# Designing a minibinder against turbot cystatin-B

The target is cystatin-B, a cysteine protease inhibitor from turbot (*Scophthalmus maximus*). The binding site spans a short helix, several strands and nearby loops.

Target sequence: MQCFTSSAILAAMSDTKDGDEETQQICNQVKTMVEYNTKKTYEEFRAVQYKVQFVAGKNLFIKVHVGGDDYLHLNVFQVHLSDEKRLLHVLTDMGKEDPFTFF

Starting binder, 67 residues: MTLEEFIEEMRRENPEFFQPPVAPLIAEQFYKRGGGKSIETIKNSFRQYANAKTPEEFMRVFEEFIQ

Predicted structure:
């Protein structure tokens, strides 16, 4: 059994929260980057859930509904006191109940 | 010292802290927002951050650093 002691960073992770207007605006800001990475264009791009860490900025894990039973998981870092967003990872072909992966 | 050199030195010192992909971005924030401080001071502040035991301590160390 691999047993990693969680770093203090992992301990800073919030509970899962329902998507809100702020999270949706963050998704909208990174949508083009997501589409470039996935080679797809999304008509629906709705933030349904997220988790957040406050670590010299905001590190967000967002579940995005893109139609039917099809979801994406995004990892987005928002630079402290800035509009700058960094798209760290995109997972495609996720189901409604798939848990977030914390890499 | 370049940003890449800074990140790699901090990673070598504390590989466990650098397991999450957000860790290099945190180090980048210390490097870029250190304005006028010596590289030694920036390294020491990051080390203090990386050894913090609670989320409140994380944010206190960072906020004091960027004042």
């Amino acid at each position: 059994m691999q047993c990693f002691t969680s770093s203090a960073i992992l301990a800073a992770m919030s509970d899962t929260k329902d998507g809100d207007e702020e999270t949706q605006q963050i998704c909208n800001q990174v949508k083009t980057m997501v589409e470039y990475n996935t080679k797809k264009t999304y008509e629906e791009f709705r933030a349904v859930q997220y988790k957040v860490q406050f670590v010299a900025g905001k590190n967000l894990f967002i579940k995005v509904h893109v139609g039917g039973d099809d979801y994406l998981h995004l990892n987005v870092f928002q630079v402290h006191l800035s509009d700058e967003k960094r798209l760290l990872h995109v997972l495609t072909d996720m189901g409604k109940e798939d848990p977030f992966t914390f890499f | 010292m370049t940003l890449e050199e800074f990140i790699e030195e901090m990673r070598r010192e504390n590989p466990e802290f650098f397991q999450p992909p957000v860790a290099p971005l945190i180090a980048e924030q210390f490097y870029k927002r250190g304005g006028g401080k010596s590289i030694e001071t920036i390294k020491n502040s990051f080390r203090q951050y990386a050894n913090a035991k609670t989320p409140e301590e994380f944010m206190r160390v960072f906020e004091e650093f960027i004042q």

All structures and binding outcomes here come from computation, not experiment. Each round mutates the best binder so far, the parent, and is judged against it. Target residues are marked as such; all others are the binder's.

## Round 1

Does mutating phenylalanine 17 to tryptophan and phenylalanine 62 to leucine strengthen predicted binding?

Result: No, it gets far weaker. In the parent, Phe17 rests on target Ile9, and Phe62 on target Ala56 and His80. The variant cannot be placed reliably, so its contacts are unknown.

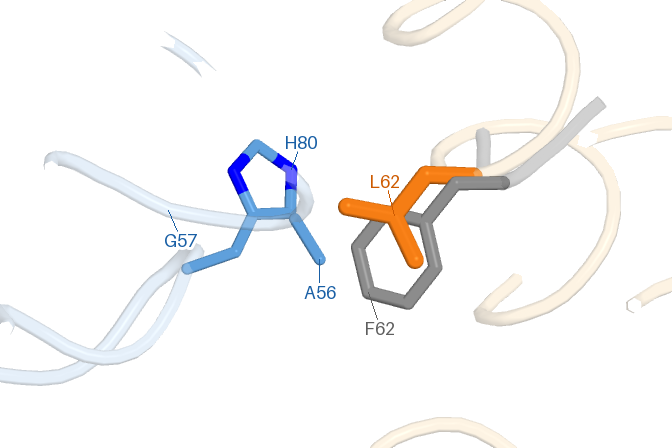
Phenylalanine 62 to leucine near target Ala56 and His80, with old side chains gray, new ones orange and target residues blue. Only one of the repeated predictions is pictured each time, with dashes for its possible hydrogen bonds; the text goes by what most predictions agree on, which may be fewer bonds.

## Round 2

True or false: glutamate 28 to aspartate with phenylalanine 58 to tyrosine weakens predicted binding.

Result: True, greatly, and no dependable pose emerges. The shorter aspartate may miss Glu28's salt bridge to target Arg86, or tyrosine's hydroxyl may sit poorly beside target Ala8 and Ile9.

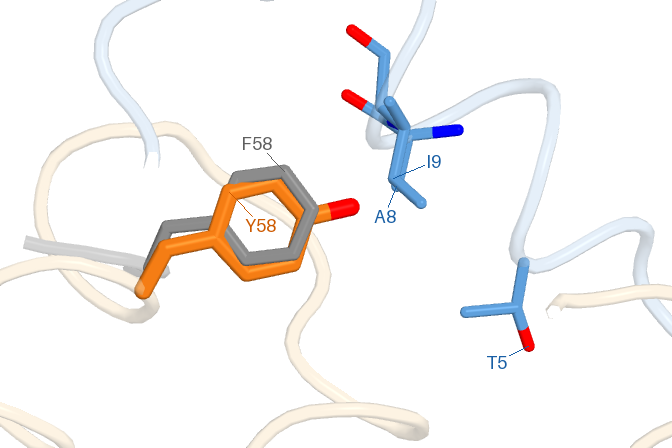
Phenylalanine 58 to tyrosine near target Ala8 and Ile9.

## Round 3

Would you keep or drop isoleucine 26 to proline, arginine 33 to aspartate and phenylalanine 62 to arginine?

Result: Drop them; predicted binding suffers badly, and placement is uncertain. Proline may distort the helix facing target Val55, aspartate cannot donate Arg33's hydrogen bond to the target's His80 backbone, and arginine puts charge into a packing position.

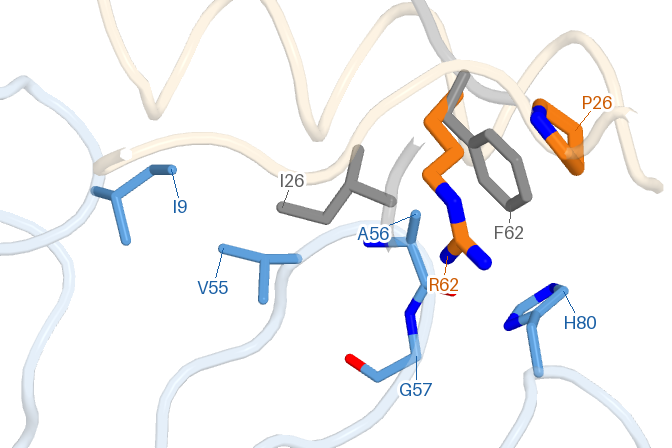
Phenylalanine 62 to arginine and isoleucine 26 to proline, overlaid on the parent's pose near target Val55, Ala56 and His80.

## Round 4

Can glutamine 29 to tryptophan with methionine 59 to valine out-bind the parent in the model?

Result: No, it falls far short and has no trustworthy pose. Tryptophan may crowd Gln29's place against target Ala56 and Phe77, while valine may lose Met59's reach to target Phe54.

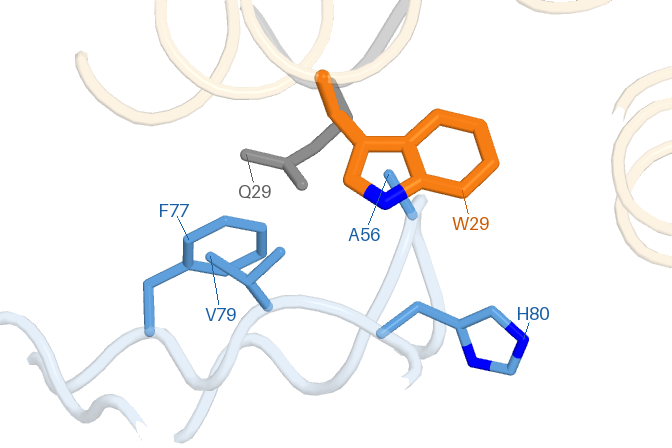
Glutamine 29 to tryptophan near target Ala56 and Phe77.

## Round 5

Does mutating leucine 25 to tryptophan and tyrosine 49 to glutamine strengthen predicted binding?

Result: No, it weakens sharply. Trp25 keeps leucine's contacts with target Phe77 and Leu88 and adds target Arg86, but Ile26 loses target Ala56, as does the lightly touching position 49. The bulky ring may shift the helix.

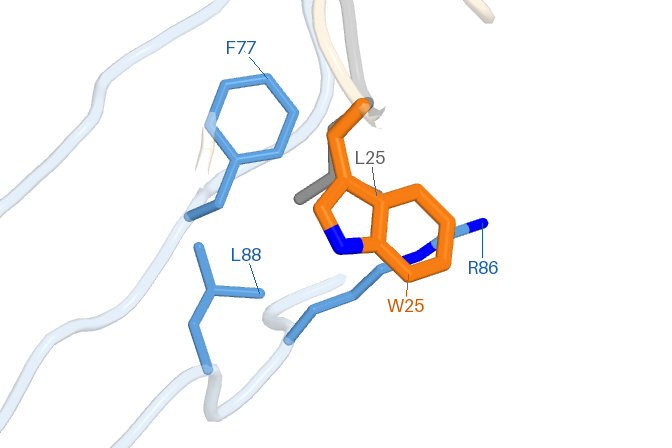
Leucine 25 to tryptophan near target Phe77, Arg86 and Leu88.

## Round 6

True or false: glutamate 28 to tryptophan with methionine 59 to valine weakens predicted binding.

Result: True, by a wide margin, leaving the pose unresolved. Tryptophan cannot form the salt bridge to target Arg86, though Val59, shared with round 4, could also be responsible.

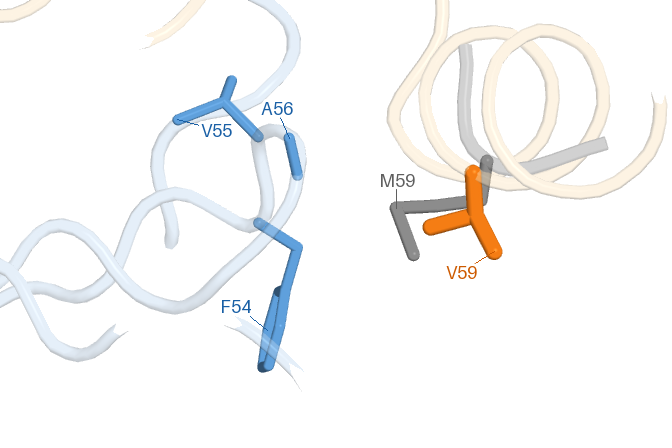
Methionine 59 to valine near target Phe54 and Val55.

## Round 7

Would you keep or drop proline 21 to tryptophan with valine 22 to leucine?

Result: Drop them; predicted binding falls steeply. Trp21 retains target Phe103 and adds target Leu88. However, Leu22 holds target Asn59 while losing target Phe77, and Ile26 leaves target Val55, suggesting that the larger pair fits poorly.

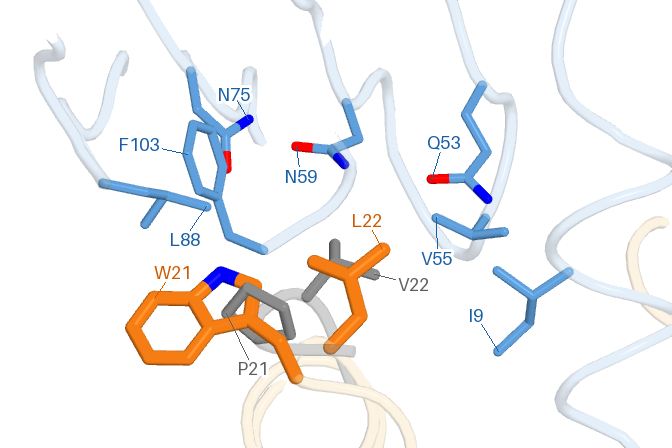
Valine 22 to leucine and proline 21 to tryptophan near target Asn59, Leu88 and Phe103.

## Round 8

Can valine 22 to histidine, alanine 52 to leucine and phenylalanine 58 to isoleucine together out-bind the parent in the model?

Result: No, they fall short. His22 hydrogen-bonds to target Asn59 and reaches target Ile9 but, like Leu22, loses target Phe77, which may be the cost. Ile58 trades target Ile9 for Val55, and position 52 still only grazes target Ala8.

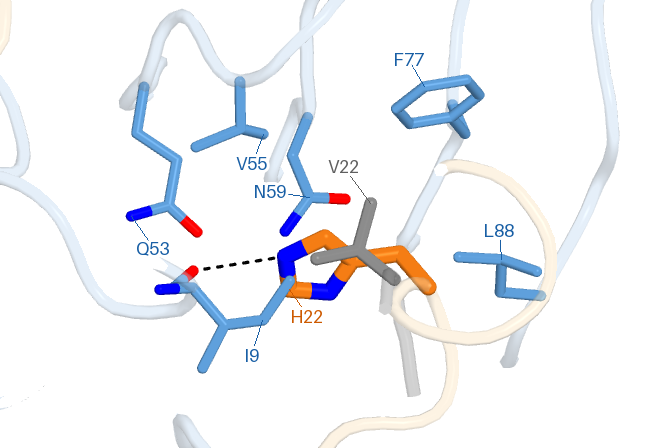
Valine 22 to histidine near target Ile9, Asn59 and Phe77.

## Round 9

Does mutating proline 21 to leucine and alanine 50 to serine strengthen predicted binding?

Result: Yes, and this variant becomes the parent. From its loop, Leu21 keeps target Phe103 and adds target His89. Position 50 has no lasting contact before or after, so leucine's longer nonpolar reach is the likelier explanation, though it is not tested alone.

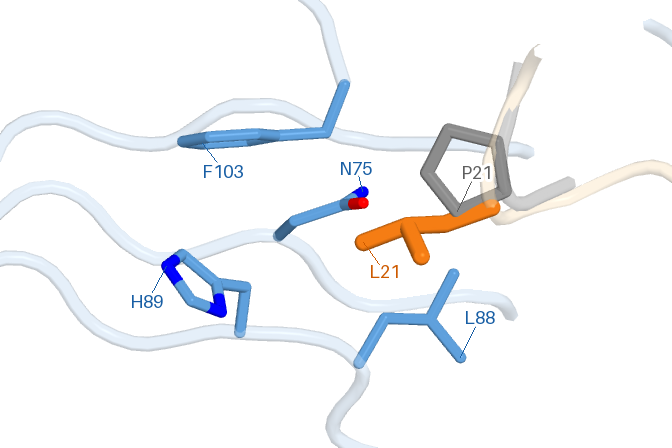
Proline 21 to leucine near target His89 and Phe103.

## Round 10

True or false: isoleucine 26 to tyrosine, proline 55 to leucine and phenylalanine 62 to proline together weaken predicted binding.

Result: True, severely, with no convincing placement. Tyrosine may overfill the space at target Val55 and Ala56, leucine replaces Pro55's packing on target Ala11 and Ala12, and Pro62 may kink the last helix.

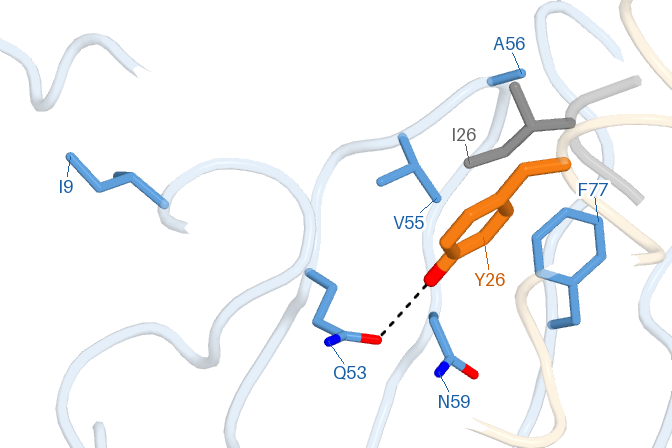
Isoleucine 26 to tyrosine near target Val55 and Ala56.

## Round 11

Would you keep or drop methionine 59 to glutamine with phenylalanine 62 to tryptophan?

Result: Keep them; predicted binding improves, giving a new parent. Trp62 retains target Ala56 and His80, perhaps covering them better with its broader ring, and Ile66 now also meets target His80. Gln59 gives up target Phe54 and Val55, so methionine's contacts appear dispensable here.

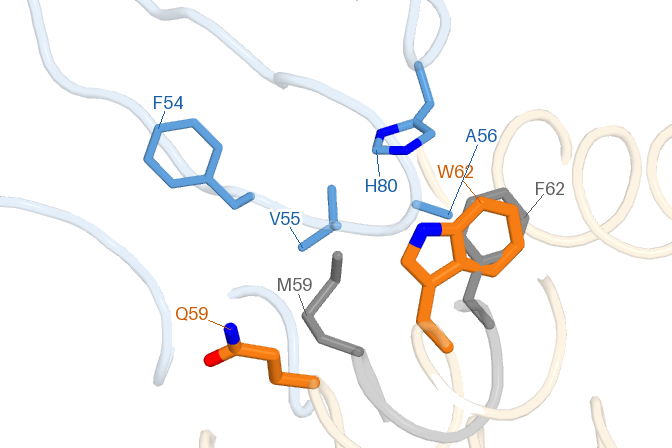
Phenylalanine 62 to tryptophan and methionine 59 to glutamine near target Phe54, Ala56 and His80.

## Round 12

Can glutamate 16 to lysine with proline 20 to alanine out-bind the parent in the model?

Result: No, it falls short. Lys16 loses glutamate's contact with target Ser6. Ala20, like proline, only brushes the target, but Leu21 slips off target His89, possibly because the loop is less rigid.

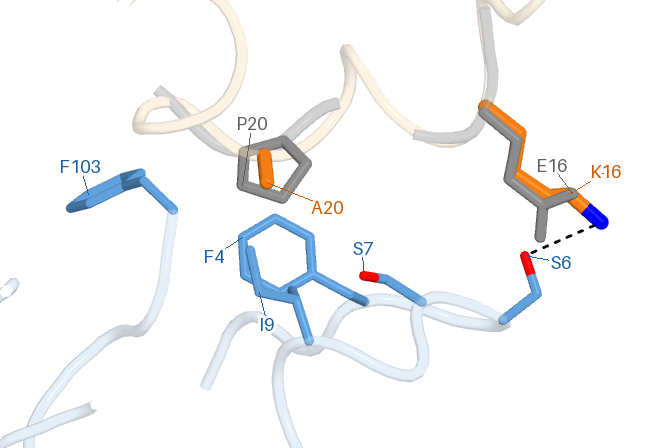
Proline 20 to alanine and glutamate 16 to lysine near target Ser6, Ile9 and Phe103.

## Round 13

Does mutating phenylalanine 17 to methionine and arginine 33 to glutamate strengthen predicted binding?

Result: No, it drops heavily. Met17 keeps target Ile9 and adds target Ala8, but Glu33 loses both arginine's packing on target His80 and its hydrogen bond to that backbone. A carboxylate cannot donate this bond, a plausible cause.

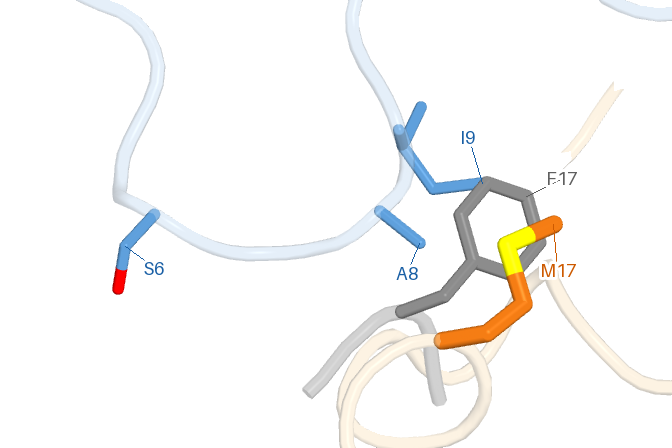
Phenylalanine 17 to methionine near target Ala8 and Ile9.

## Round 14

True or false: glutamine 19 to glutamate, leucine 25 to valine and phenylalanine 58 to glycine together weaken predicted binding.

Result: False, it strengthens, and all three pass to the new parent. Val25 keeps target Phe77 and Leu88 while releasing target Arg86, Glu19 grazes target Phe4, and Gly58 gives up packing on target Ala8. Meanwhile Phe17 gains target Ser7 and Leu10, and Tyr49 gains target Ile9. Removing the ring at 58 may let the target's helix settle differently.

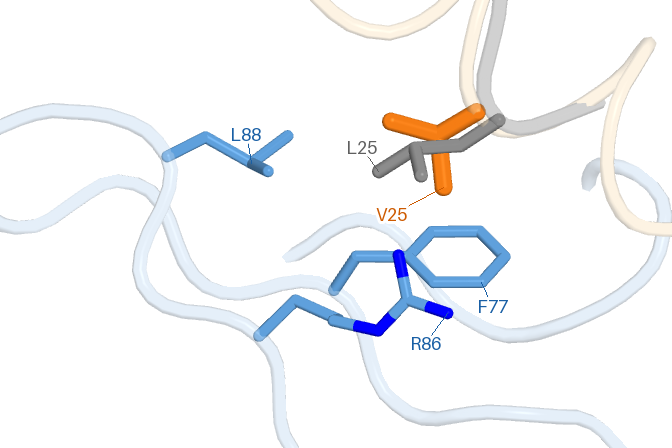
Leucine 25 to valine near target Phe77, Arg86 and Leu88.

## Round 15

Would you keep or drop glutamate 19 to alanine, lysine 32 to proline and isoleucine 66 to asparagine?

Result: Drop them; predicted binding suffers greatly. Only faint contacts vanish directly, from 19 to target Phe4 and from 66 to target His80. Yet Val25 loses target Leu88 and Phe17 loses target Ser7, so Pro32 may be distorting its helix.

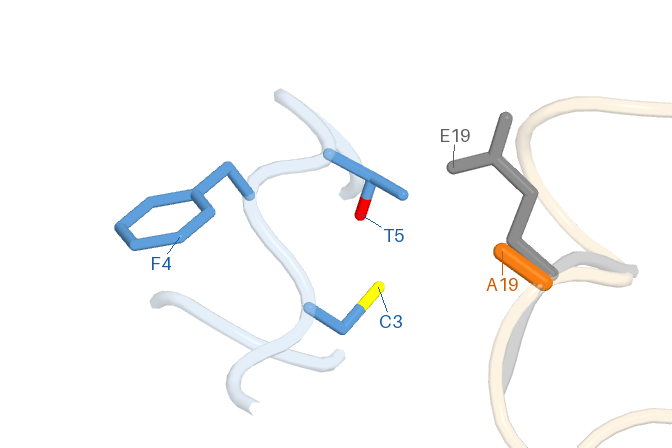
Glutamate 19 to alanine near target Phe4.

## Round 16

Can valine 25 to alanine with isoleucine 26 to leucine out-bind the parent in the model?

Result: No, it falls far behind. Ala25 keeps target Phe77 but loses target Leu88, suggesting it is too small. Leu26 holds target Val55 and adds target Phe77 without rescuing the pair.

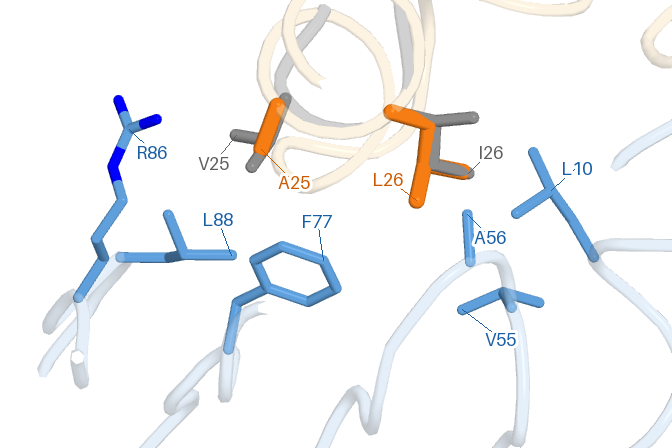
Isoleucine 26 to leucine and valine 25 to alanine near target Val55, Phe77 and Leu88.

## Round 17

Does mutating phenylalanine 17 to histidine, glutamate 19 to lysine and threonine 54 to alanine strengthen predicted binding?

Result: No, it becomes much weaker. The more polar His17 keeps target Ser7 but loses target Leu10, and Lys19 and Ala54 shed their light contacts. Ala52 also leaves target Ile9, and Pro55 target Ala12. Despite new contacts elsewhere, the grip on the target's helix seems to loosen.

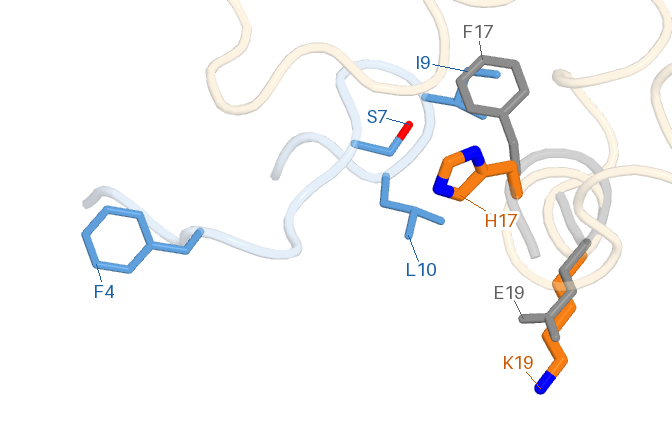
Phenylalanine 17 to histidine and glutamate 19 to lysine near target Phe4, Ser7 and Leu10.

## The final design

The best design comes from round 14 and includes the mutations of rounds 9 and 11. It is predicted to bind far better than the start, with a confidently modelled interface.

Final sequence: MTLEEFIEEMRRENPEFFEPLVAPVIAEQFYKRGGGKSIETIKNSFRQYSNAKTPEEGQRVWEEFIQ

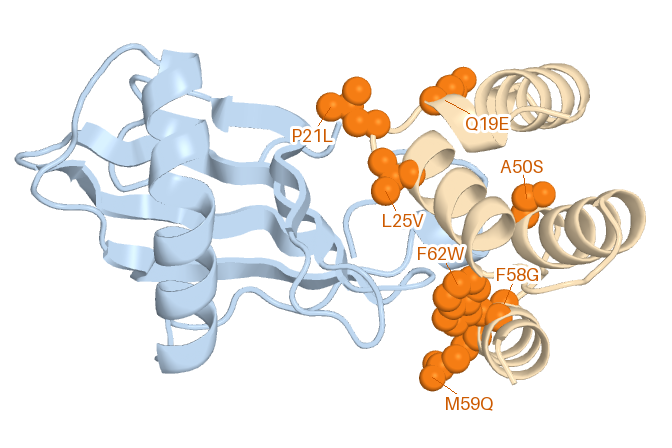
The final complex, target pale blue and binder pale orange, with side chains that differ from the start as orange spheres.

## What this target wants

Because mutations come in groups, single-position preferences are inferences. The predictions favor compact nonpolar side chains along the central helix: Val22 and Val25 on target Phe77 and Leu88, and Ile26 on target Val55. Just before them, Leu21 covers target His89 and Phe103 and hydrogen-bonds to the latter, backbone to backbone.

Aromatic rings suit three places: Phe17 at target Ser7 and Leu10, Tyr49 at target Ile9, and Trp62 at target Ala56 and His80. Pro20, Ala52 and Pro55 add packing on the target's helix, while 58 can be as small as glycine.

The favored polar links run from Glu16 to target Ser6, Glu28 to target Arg86, Arg33 to the target's His80 backbone, and Tyr49 to its Ala56 backbone.

The predictions disfavor bulky replacements at 22, 25, 26 and 29, alanine at 25, acidic residues at 33, losing glutamate at 28, and new prolines within helices.